# Mutating an antibody against a bacterial GIY-YIG protein

The target is a bacterial GIY-YIG domain-containing protein. The site combines a helical stretch rich in lysine and arginine with a neighboring strand and nearby loops, placing positive charges beside hydrophobic side chains.

Target sequence: MFHYVYVLESLKNSSLYVGLTKNLKTRLQEHNRGLNFSTKSHKPWRIVYCEAFLNGDDAVRRERYLKTNQGARLLKRMLKEYFYSKRLKN

The starting binder, an antibody Fv: VH: QVQLVQSGAEVKKPGASVKVSCKAFGYTFTGYEIHWVRQAPGQGLEWVGWIDPNSGDTNYAQKFQGRVTMTRDTSISTAYMELSRLRSDDTAVYYCARLLLFYWPGDDGQYWGQGTMVTVSS VL: DIQMTQSPSSVSASVGDRVTIACRASQSVANFLNWYQQRPGKAPQLLIYAASNLESGVPSRFSGSGSGTDFTLTINSLQPEDFATYYCQQDWDDNVTFGGGTKLEIK

Here is the predicted structure of the unmutated complex.
């Protein structure tokens, strides 16, 4: 069973959120039902990136890194074409 | 609640250095970058660089590379900007700011220090 | 560095007018474009982030639009407190850059 480090984008204001779960679909539904204090005010959300880890400690370390400034800048680079194509579509 | 408080005005001679401080209140200092932005009298805003207080990593505008050093002291939640080999055209108000990034946006606004006037004159 | 070009550099307008300010980036910044208001003697204040989102407490007469390289700040029905200088700023690149500013003056 994999541990997923996931990144959400708010459809309301394009903010990002980083989380960790074993069940992506269930966790996304929880966010979009307002069951998470940190994300309820900017719902709805969609998953824009995820990484899968067999080992949970590796996943925790990765989640922690992606929440740092350096991790956030890495996410910007990794999702460059997503952000670019989204804005062109508008 | 969130506040950035800067050190007082400085008057310097050309060739000297200046070190401006920026003390953070009301939030976890290591969680957010500190940016430095200057404004010469009657002129626009000019980005100088940023520091990540958690890692100490820095990024400087090309114009200031080699003359600016940004540091921090996490024990007193304070960021510093030192500019060396001062010239008269370095005369400006220097701001520190916590600018908006990819952090949790529900809690995040931007916060600016009050500015520090640095005057470089012979 | 990404060059940010604002136009016009200054505008004279009356209370109640609609004003539009343009910002052009030298390369795409996606939606990583912010707008600031600066009153004389004060630090800049964020008005709009991510091209079109109003910062908390900003009146709805302010709006932002655009993406990629071309962005617009619009102020509907100018109020006396809106006479200030406005800056765009890109945050796509690790090197932040500001536009040259647009001074909005009372006619």
């Amino acid at each position: 069973m994999f541990h997923y480090v996931y990144v959400l984008e708010s459809l309301k204001n394009s903010s990002l959120y980083v989380g960790l779960t074993k069940n992506l679909k269930t966790r996304l539904q929880e966010h979009n039902r307002g069951l998470n204090f940190s994300t309820k005010s900017h719902k709805p959300w969609r998953i824009v990136y995820c990484e899968a880890f067999l080992n949970g400690d590796d996943a925790v370390r990765r989640e922690r890194y992606l929440k740092t400034n350096q991790g956030a800048r890495l996410l910007k680079r990794m999702l460059k074409e997503y952000f670019y194509s989204k804005r062109l579509k508008n | 609640q969130v506040q950035l408080v800067q050190s007082g005005a400085e008057v310097k001679k050309p060739g000297a250095s200046v070190k401006v401080s920026c003390k953070a209140f009301g939030y976890t200092f290591t969680g957010y970058e500190i940016h430095w932005v200057r404004q010469a009298p009657g002129q626009g805003l000019e980005w100088v660089g940023w520091i990540d207080p958690n890692s100490g990593d820095t990024n400087y505008a090309q114009k200031f590379q080699g003359r600016v050093t940004m540091t921090r002291d996490t024990s007193i939640s304070t960021a510093y900007m030192e500019l060396s080999r001062l010239r008269s055209d370095d005369t400006a108000v220097y701001y520190c700011a916590r600018l908006l990034l990819f952090y949790w946006p529900g809690d995040d606004g931007q916060y600016w220090g009050q500015g520090t006037m640095v005057t470089v004159s012979s | 560095d990404i060059q940010m070009t604002q136009s016009p550099s200054s505008v004279s307008a009356s209370v109640g007018d609609r004003v539009t300010i343009a910002c052009r980036a030298s390369q795409s910044v996606a939606n990583f474009l912010n707008w600031y208001q600066q009153r004389p003697g004060k630090a800049p204040q964020l008005l709009i982030y991510a091209a079109s989102n109003l910062e908390s407490g900003v009146p709805s007469r302010f709006s932002g639009s655009g993406s990629g390289t071309d962005f617009t700040l619009t102020i509907n029905s100018l109020q006396p407190e809106d006479f200030a200088t406005y800056y765009c700023q890109q945050d796509w690149d690790d090197n932040v850059t500001f536009g040259g500013g647009t001074k909005l003056e009372i006619k």

Numbering is sequential along each chain, with no antibody scheme applied. All structures and binding outcomes here are computer predictions, not laboratory measurements.

Each step mutates the baseline, the best design so far, and is compared with it. Binder residues are labeled heavy or light.

## Step 1: light A30M + N31Y + D94A

Light A30M + N31Y + D94A is predicted to be strongly deleterious. In the baseline, light A30 rests against target F83, light N31 hydrogen-bonds to target R87, and light D94 forms a salt bridge with target R73. Losing those polar partners may matter, but the variant cannot be placed reliably on the target.

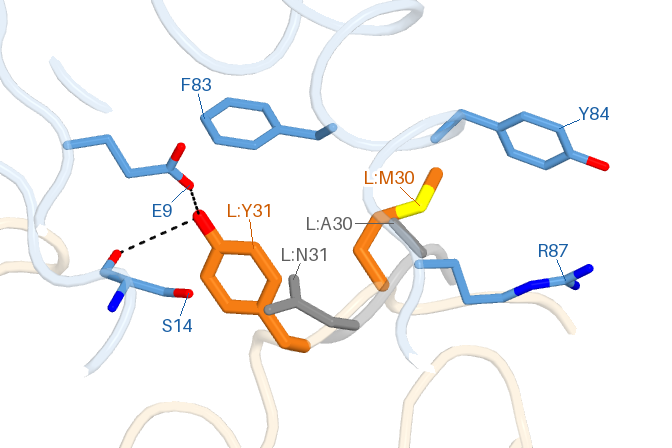
Light N31Y and A30M near target F83, Y84 and R87, with old side chains gray, new ones orange and target residues blue. These views use one predicted model apiece and draw its polar contacts as dashes; the description keeps to bonds found in a majority of the models.

## Step 2: heavy D57Y + F102D, light Y49F

Heavy D57Y + F102D with light Y49F ranks far lower, with no dependable pose. Heavy F102 lies against target L16, A72 and K76, while the other two positions make little or no contact. Burying an aspartate in that largely nonpolar patch is a plausible cost.

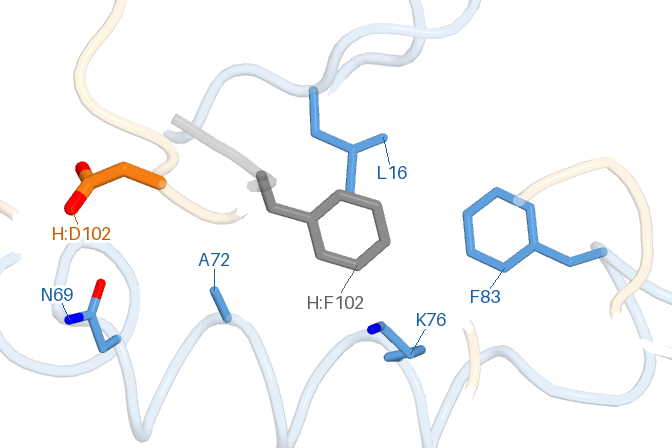
Heavy F102D, laid onto the earlier pose, with target L16, A72 and K76.

## Step 3: light F32Q

With light F32Q, predicted binding is sharply reduced. The original ring sits against target K76 and F83, and without it the model finds no convincing placement. Polar glutamine probably cannot replace a flat hydrophobic face against the lysine's carbon chain and the neighboring ring.

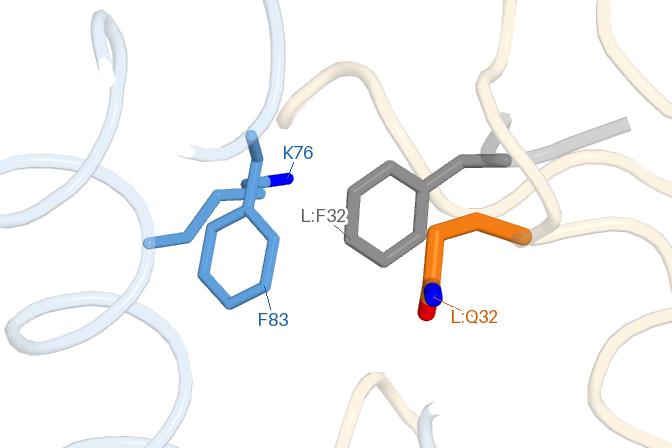
Light F32Q beside target K76 and F83.

## Step 4: heavy Y103H, light F32V + D94N

Heavy Y103H with light F32V + D94N is expected to hurt badly. Heavy Y103 only grazes the target, but the light mutations remove both the ring beside target F83 and the charge paired with target R73. Either could contribute, and the new pose is too uncertain to tell.

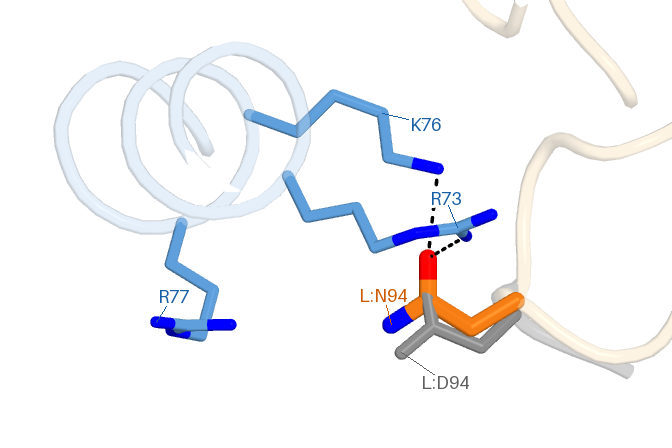
Light D94N with target R73, K76 and R77.

## Step 5: light Y49L

Light Y49L is predicted to be neutral and is not kept. This framework tyrosine brushes target N13, whereas leucine makes no consistent contact. Elsewhere, heavy L101 reaches target K76 and heavy Y103 hydrogen-bonds to target H42, without net benefit. The light tyrosine seems dispensable in this baseline.

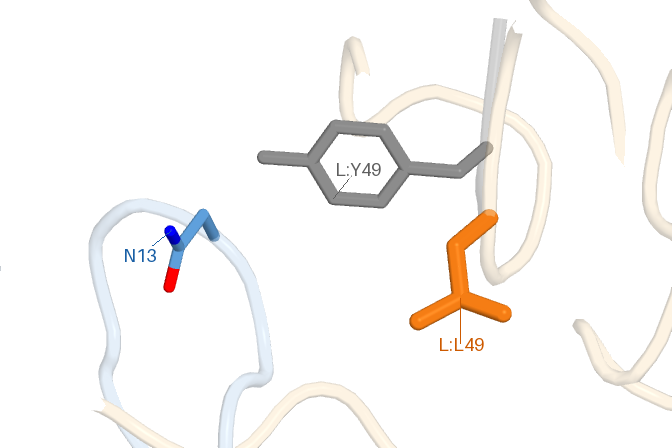
Light Y49L next to target N13.

## Step 6: heavy E33K + F102R, light Y49N

Heavy E33K + F102R with light Y49N is far less likely to bind, by the model. Heavy E33 normally pairs with target R73, and heavy F102 touches target K76. Putting positive charges at both positions probably causes repulsion, though there is no trustworthy pose to check.

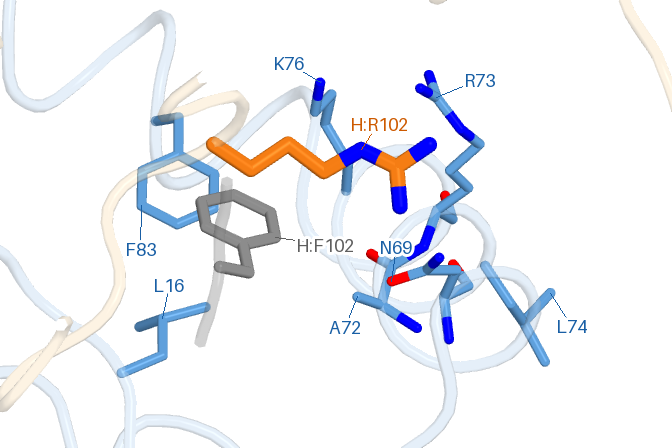
Heavy F102R, overlaid on the earlier pose, among target L16, A72, R73 and K76.

## Step 7: heavy F102P + W104G, light E55Q

Heavy F102P + W104G with light E55Q ranks lower, and its placement is unresolved. The heavy CDR3 loop gives up the rings that meet target L16, A72, K76 and S38, while light E55 has no regular partner to lose. Proline and glycine may also alter the loop's shape.

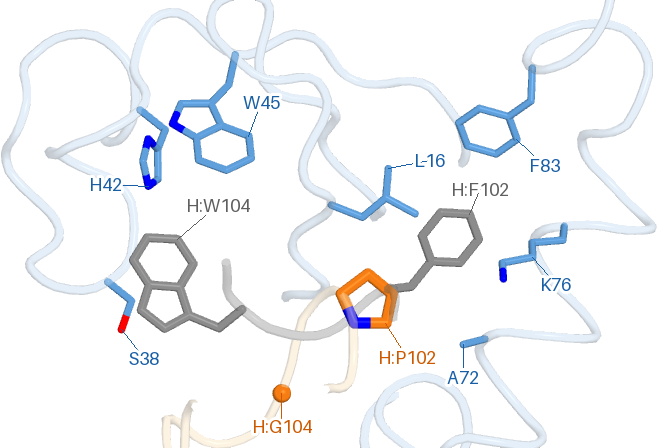
Heavy F102P and W104G with target L16, S38, A72 and K76.

## Step 8: heavy F102L

Heavy F102L is predicted to be beneficial and replaces the start as the baseline. Phenylalanine touches target L16, A72 and K76, while leucine retains only A72, so contacts alone do not explain the gain. A smaller side chain that is still hydrophobic may let the loop settle more comfortably.

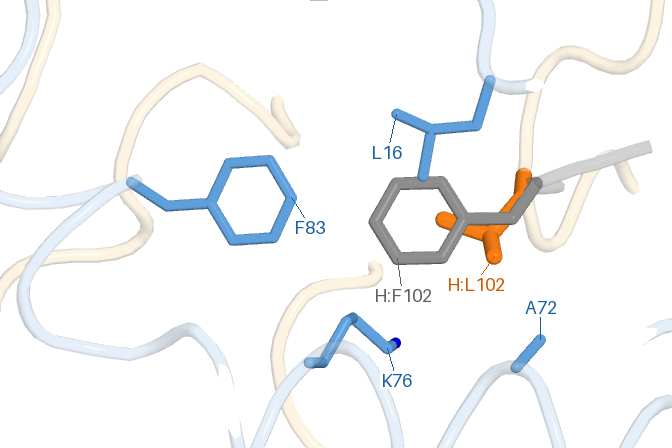
Heavy F102L near target L16, A72, K76 and F83.

## Step 9: heavy I34M, light N95Y

Heavy I34M with light N95Y greatly reduces predicted binding. Neither position holds a stable contact with the target, before or after. The pose moves, however, and light W92 stops leaning on target K76, suggesting an indirect effect on how the loops are supported.

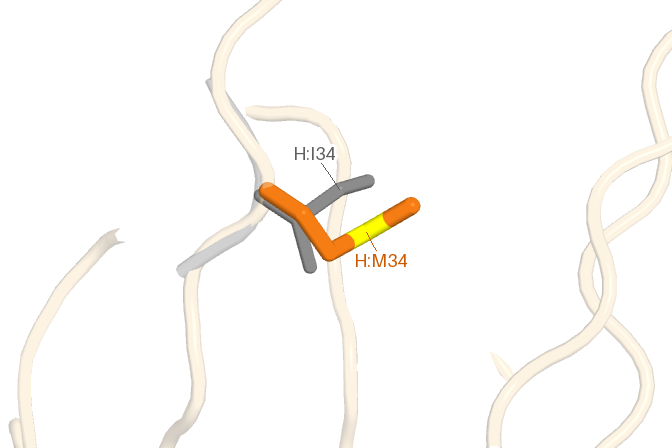
Heavy I34M, with the old binder laid onto the new pose and no target residue close enough to draw.

## Step 10: heavy Y32F, light S28V + W92R

Heavy Y32F with light S28V + W92R ranks much lower. Light W92 spreads across target K76, K80, F83 and Y84. Arginine keeps only Y84 and brings a positive charge close to K80, a likely penalty despite new salt bridges elsewhere. Light S28V also loses a backbone hydrogen bond to target Y84, while heavy position 32 stays peripheral.

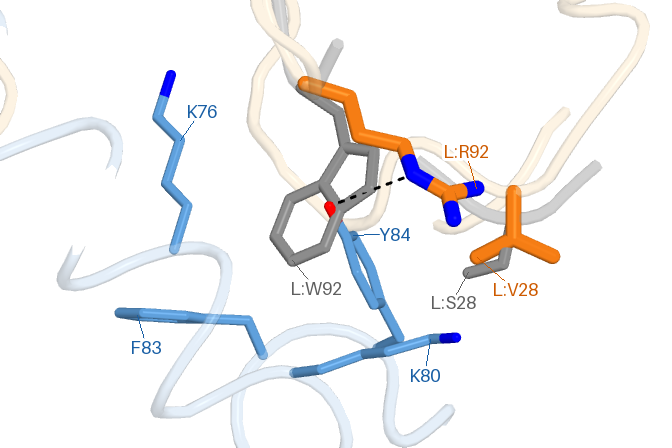
Light W92R and S28V with target K76, K80, F83 and Y84.

## Step 11: heavy L101I + P105N, light N31D

Heavy L101I + P105N with light N31D is expected to help, and all three join the baseline. Heavy I101 extends its predecessor's contact with target N69 to A72, R73 and K76. Light D31 turns a glancing contact with target K86 into a salt bridge.

Heavy N105 leaves target Y17 but hydrogen-bonds to S38 and H42, and pairs backbone to backbone with L16. Unlike proline, it has a backbone NH to offer a strand. Any of these changes could underlie the gain.

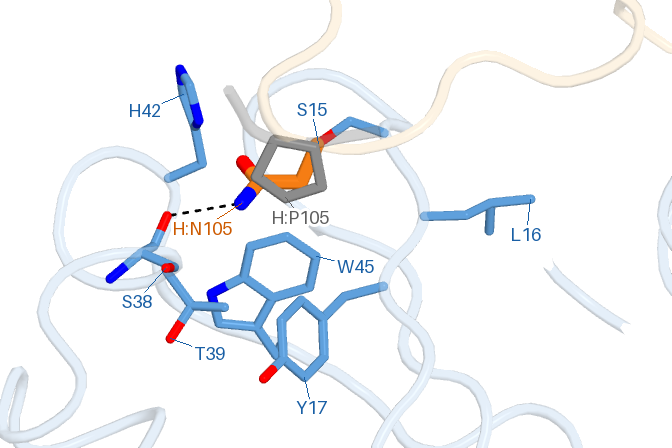
Heavy P105N among target L16, Y17, S38, H42 and W45.

## Step 12: heavy I101V + N105A

With heavy I101V + N105A, predicted binding is improved, and both are carried forward. Valine keeps target N69, A72 and R73 but drops the hydrogen bond to K76. Alanine gives up the bonds to target S38 and H42, preserves the L16 backbone pairing, and nestles against Y17 and W45. The asparagine's side-chain bonds therefore appear unnecessary.

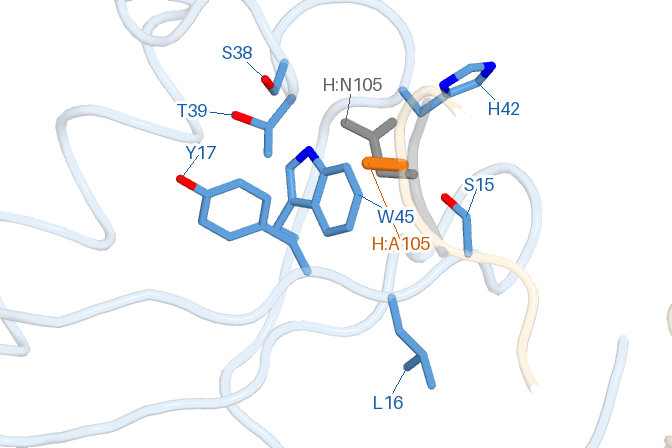
Heavy N105A with target L16, Y17, S38, H42 and W45.

## Step 13: heavy E33D + L102F + A105P

Heavy E33D + L102F + A105P is predicted to be highly deleterious. Aspartate maintains the salt bridge to target R73. Phenylalanine trades target L75 for F83, proline loses the backbone bond to target L16, and heavy V101 slips off target N69 and R73. The two returns to starting residues are plausible causes, though neither is isolated here.

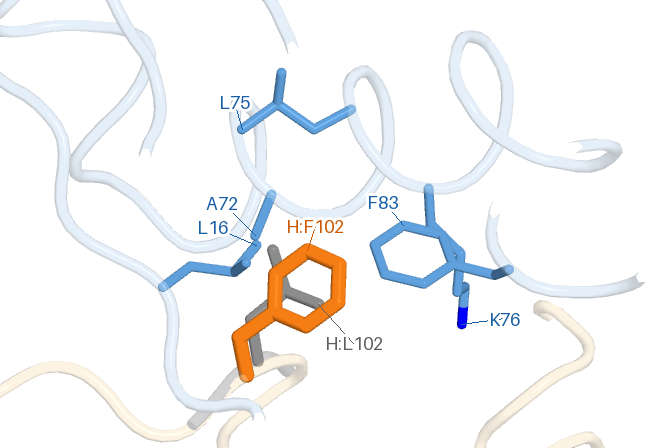
Heavy L102F beside target L16, A72, L75, K76 and F83.

## Step 14: heavy V101Y + A105V, light D94Y

Heavy V101Y + A105V with light D94Y is much less likely to bind, by the model. Light Y94 cannot keep the salt bridge to target R73. Heavy Y101 exchanges target N69 for K76, and heavy V105 keeps the backbone pairing but moves from target Y17 to S38 and H42. Lost charge and added bulk may both contribute.

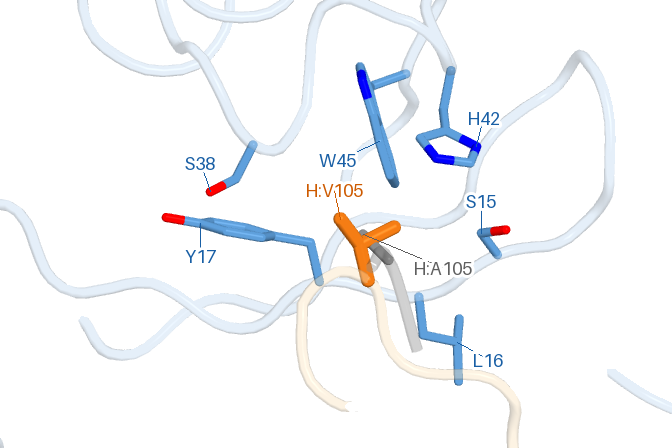
Heavy A105V near target L16, Y17, S38, H42 and W45.

## Step 15: heavy W104F, light W92L

Heavy W104F with light W92L is expected to hurt. In this baseline, heavy W104 spans target L16, Y17, V18, A72 and L75, and phenylalanine misses Y17 and L75. Light L92 holds on to target Y84 alone, without the tryptophan's hydrogen bonds. Both replacements are hydrophobic but apparently cover too little surface.

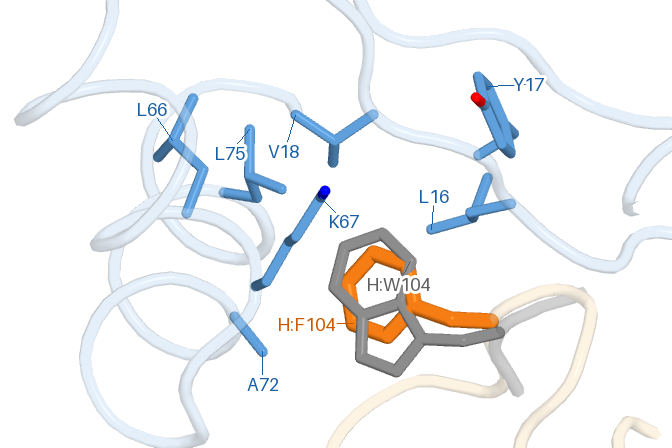
Heavy W104F with target L16, Y17, V18, A72 and L75.

## Step 16: heavy W104G, light D31S + W92Y

Heavy W104G with light D31S + W92Y ranks far below the baseline and yields no reliable complex. It removes the ring bridging the target's strand and helix, takes away the charge facing target K86, and shrinks the ring beside target F83. Their separate costs are unknown.

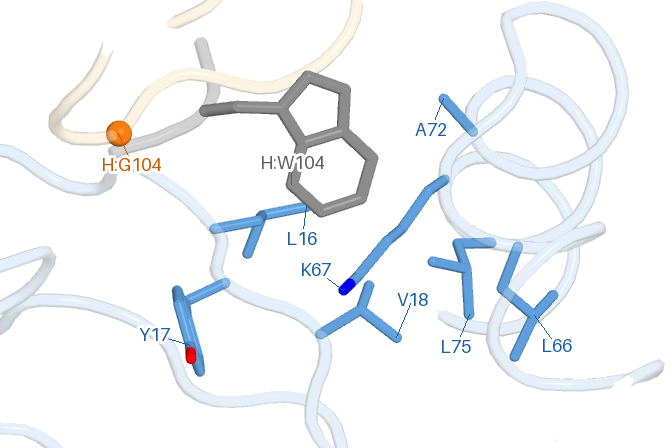
Heavy W104G among target L16, Y17, V18, A72 and L75.

## Step 17: heavy L102G, light S52V + W92Y

For heavy L102G with light S52V + W92Y, predicted binding is severely reduced and the pose is uncertain. Heavy L102 now fits among target L16, A72, L75 and K76, where glycine would probably leave a cavity. Light S52 merely skims target L88, but replacing light W92 could add to the loss.

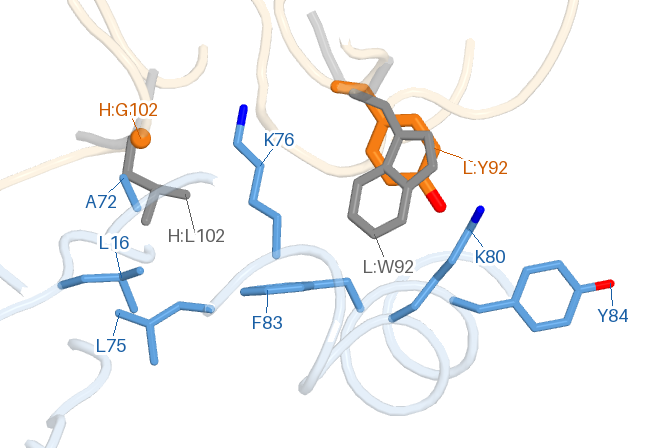
Light W92Y and heavy L102G with target L16, L75, K76, F83 and Y84.

## Step 18: heavy Y32N, light F32W

Heavy Y32N with light F32W is predicted to be deleterious. Local contacts offer little explanation: heavy N32 still grazes target N69, and light W32 still meets target K76 and F83. Heavy Y103 gains target S15, while heavy W104 and A105 lose target A72 and Y17 respectively, hinting at a displaced loop.

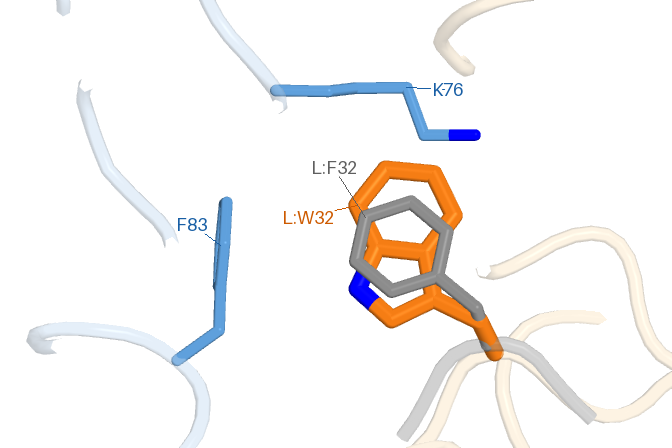
Light F32W against target K76 and F83.

## The final design

The best design comes from step 12, and its predicted binding is greatly improved over the start, with a confidently modeled interface. It carries heavy L101V + F102L + P105A and light N31D.

Final sequence: VH: QVQLVQSGAEVKKPGASVKVSCKAFGYTFTGYEIHWVRQAPGQGLEWVGWIDPNSGDTNYAQKFQGRVTMTRDTSISTAYMELSRLRSDDTAVYYCARLLVLYWAGDDGQYWGQGTMVTVSS VL: DIQMTQSPSSVSASVGDRVTIACRASQSVADFLNWYQQRPGKAPQLLIYAASNLESGVPSRFSGSGSGTDFTLTINSLQPEDFATYYCQQDWDDNVTFGGGTKLEIK

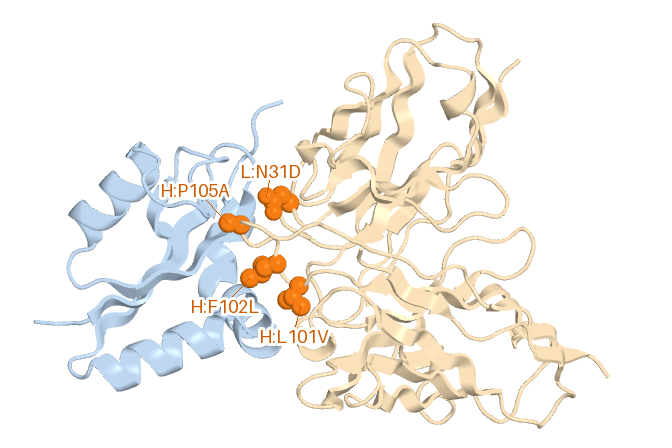
The final complex, with the target pale blue, the binder pale orange and side chains that differ from the start as orange spheres.

## What this target wants

The predictions favor a hydrophobic heavy CDR3 that joins the target's helix and strand. That means compact aliphatic residues at heavy 101 and 102 around target A72, tryptophan at heavy 104 reaching target Y17 and L75, and a small residue at heavy 105 whose backbone can pair with target L16.

On the light chain, they favor F32 and W92 lying against target K76 and F83. Acidic side chains complete the modeled interface, with heavy E33 and light D94 at target R73, and light D31 at target K86.

The predictions argue against positive charges near target R73, K76 and K80, against charge or glycine at heavy 102, against proline at heavy 105, and against shrinking heavy W104 or light W92. Most of these preferences are inferred from combined mutations. The most direct are leucine over phenylalanine at heavy 102, and phenylalanine over glutamine at light 32.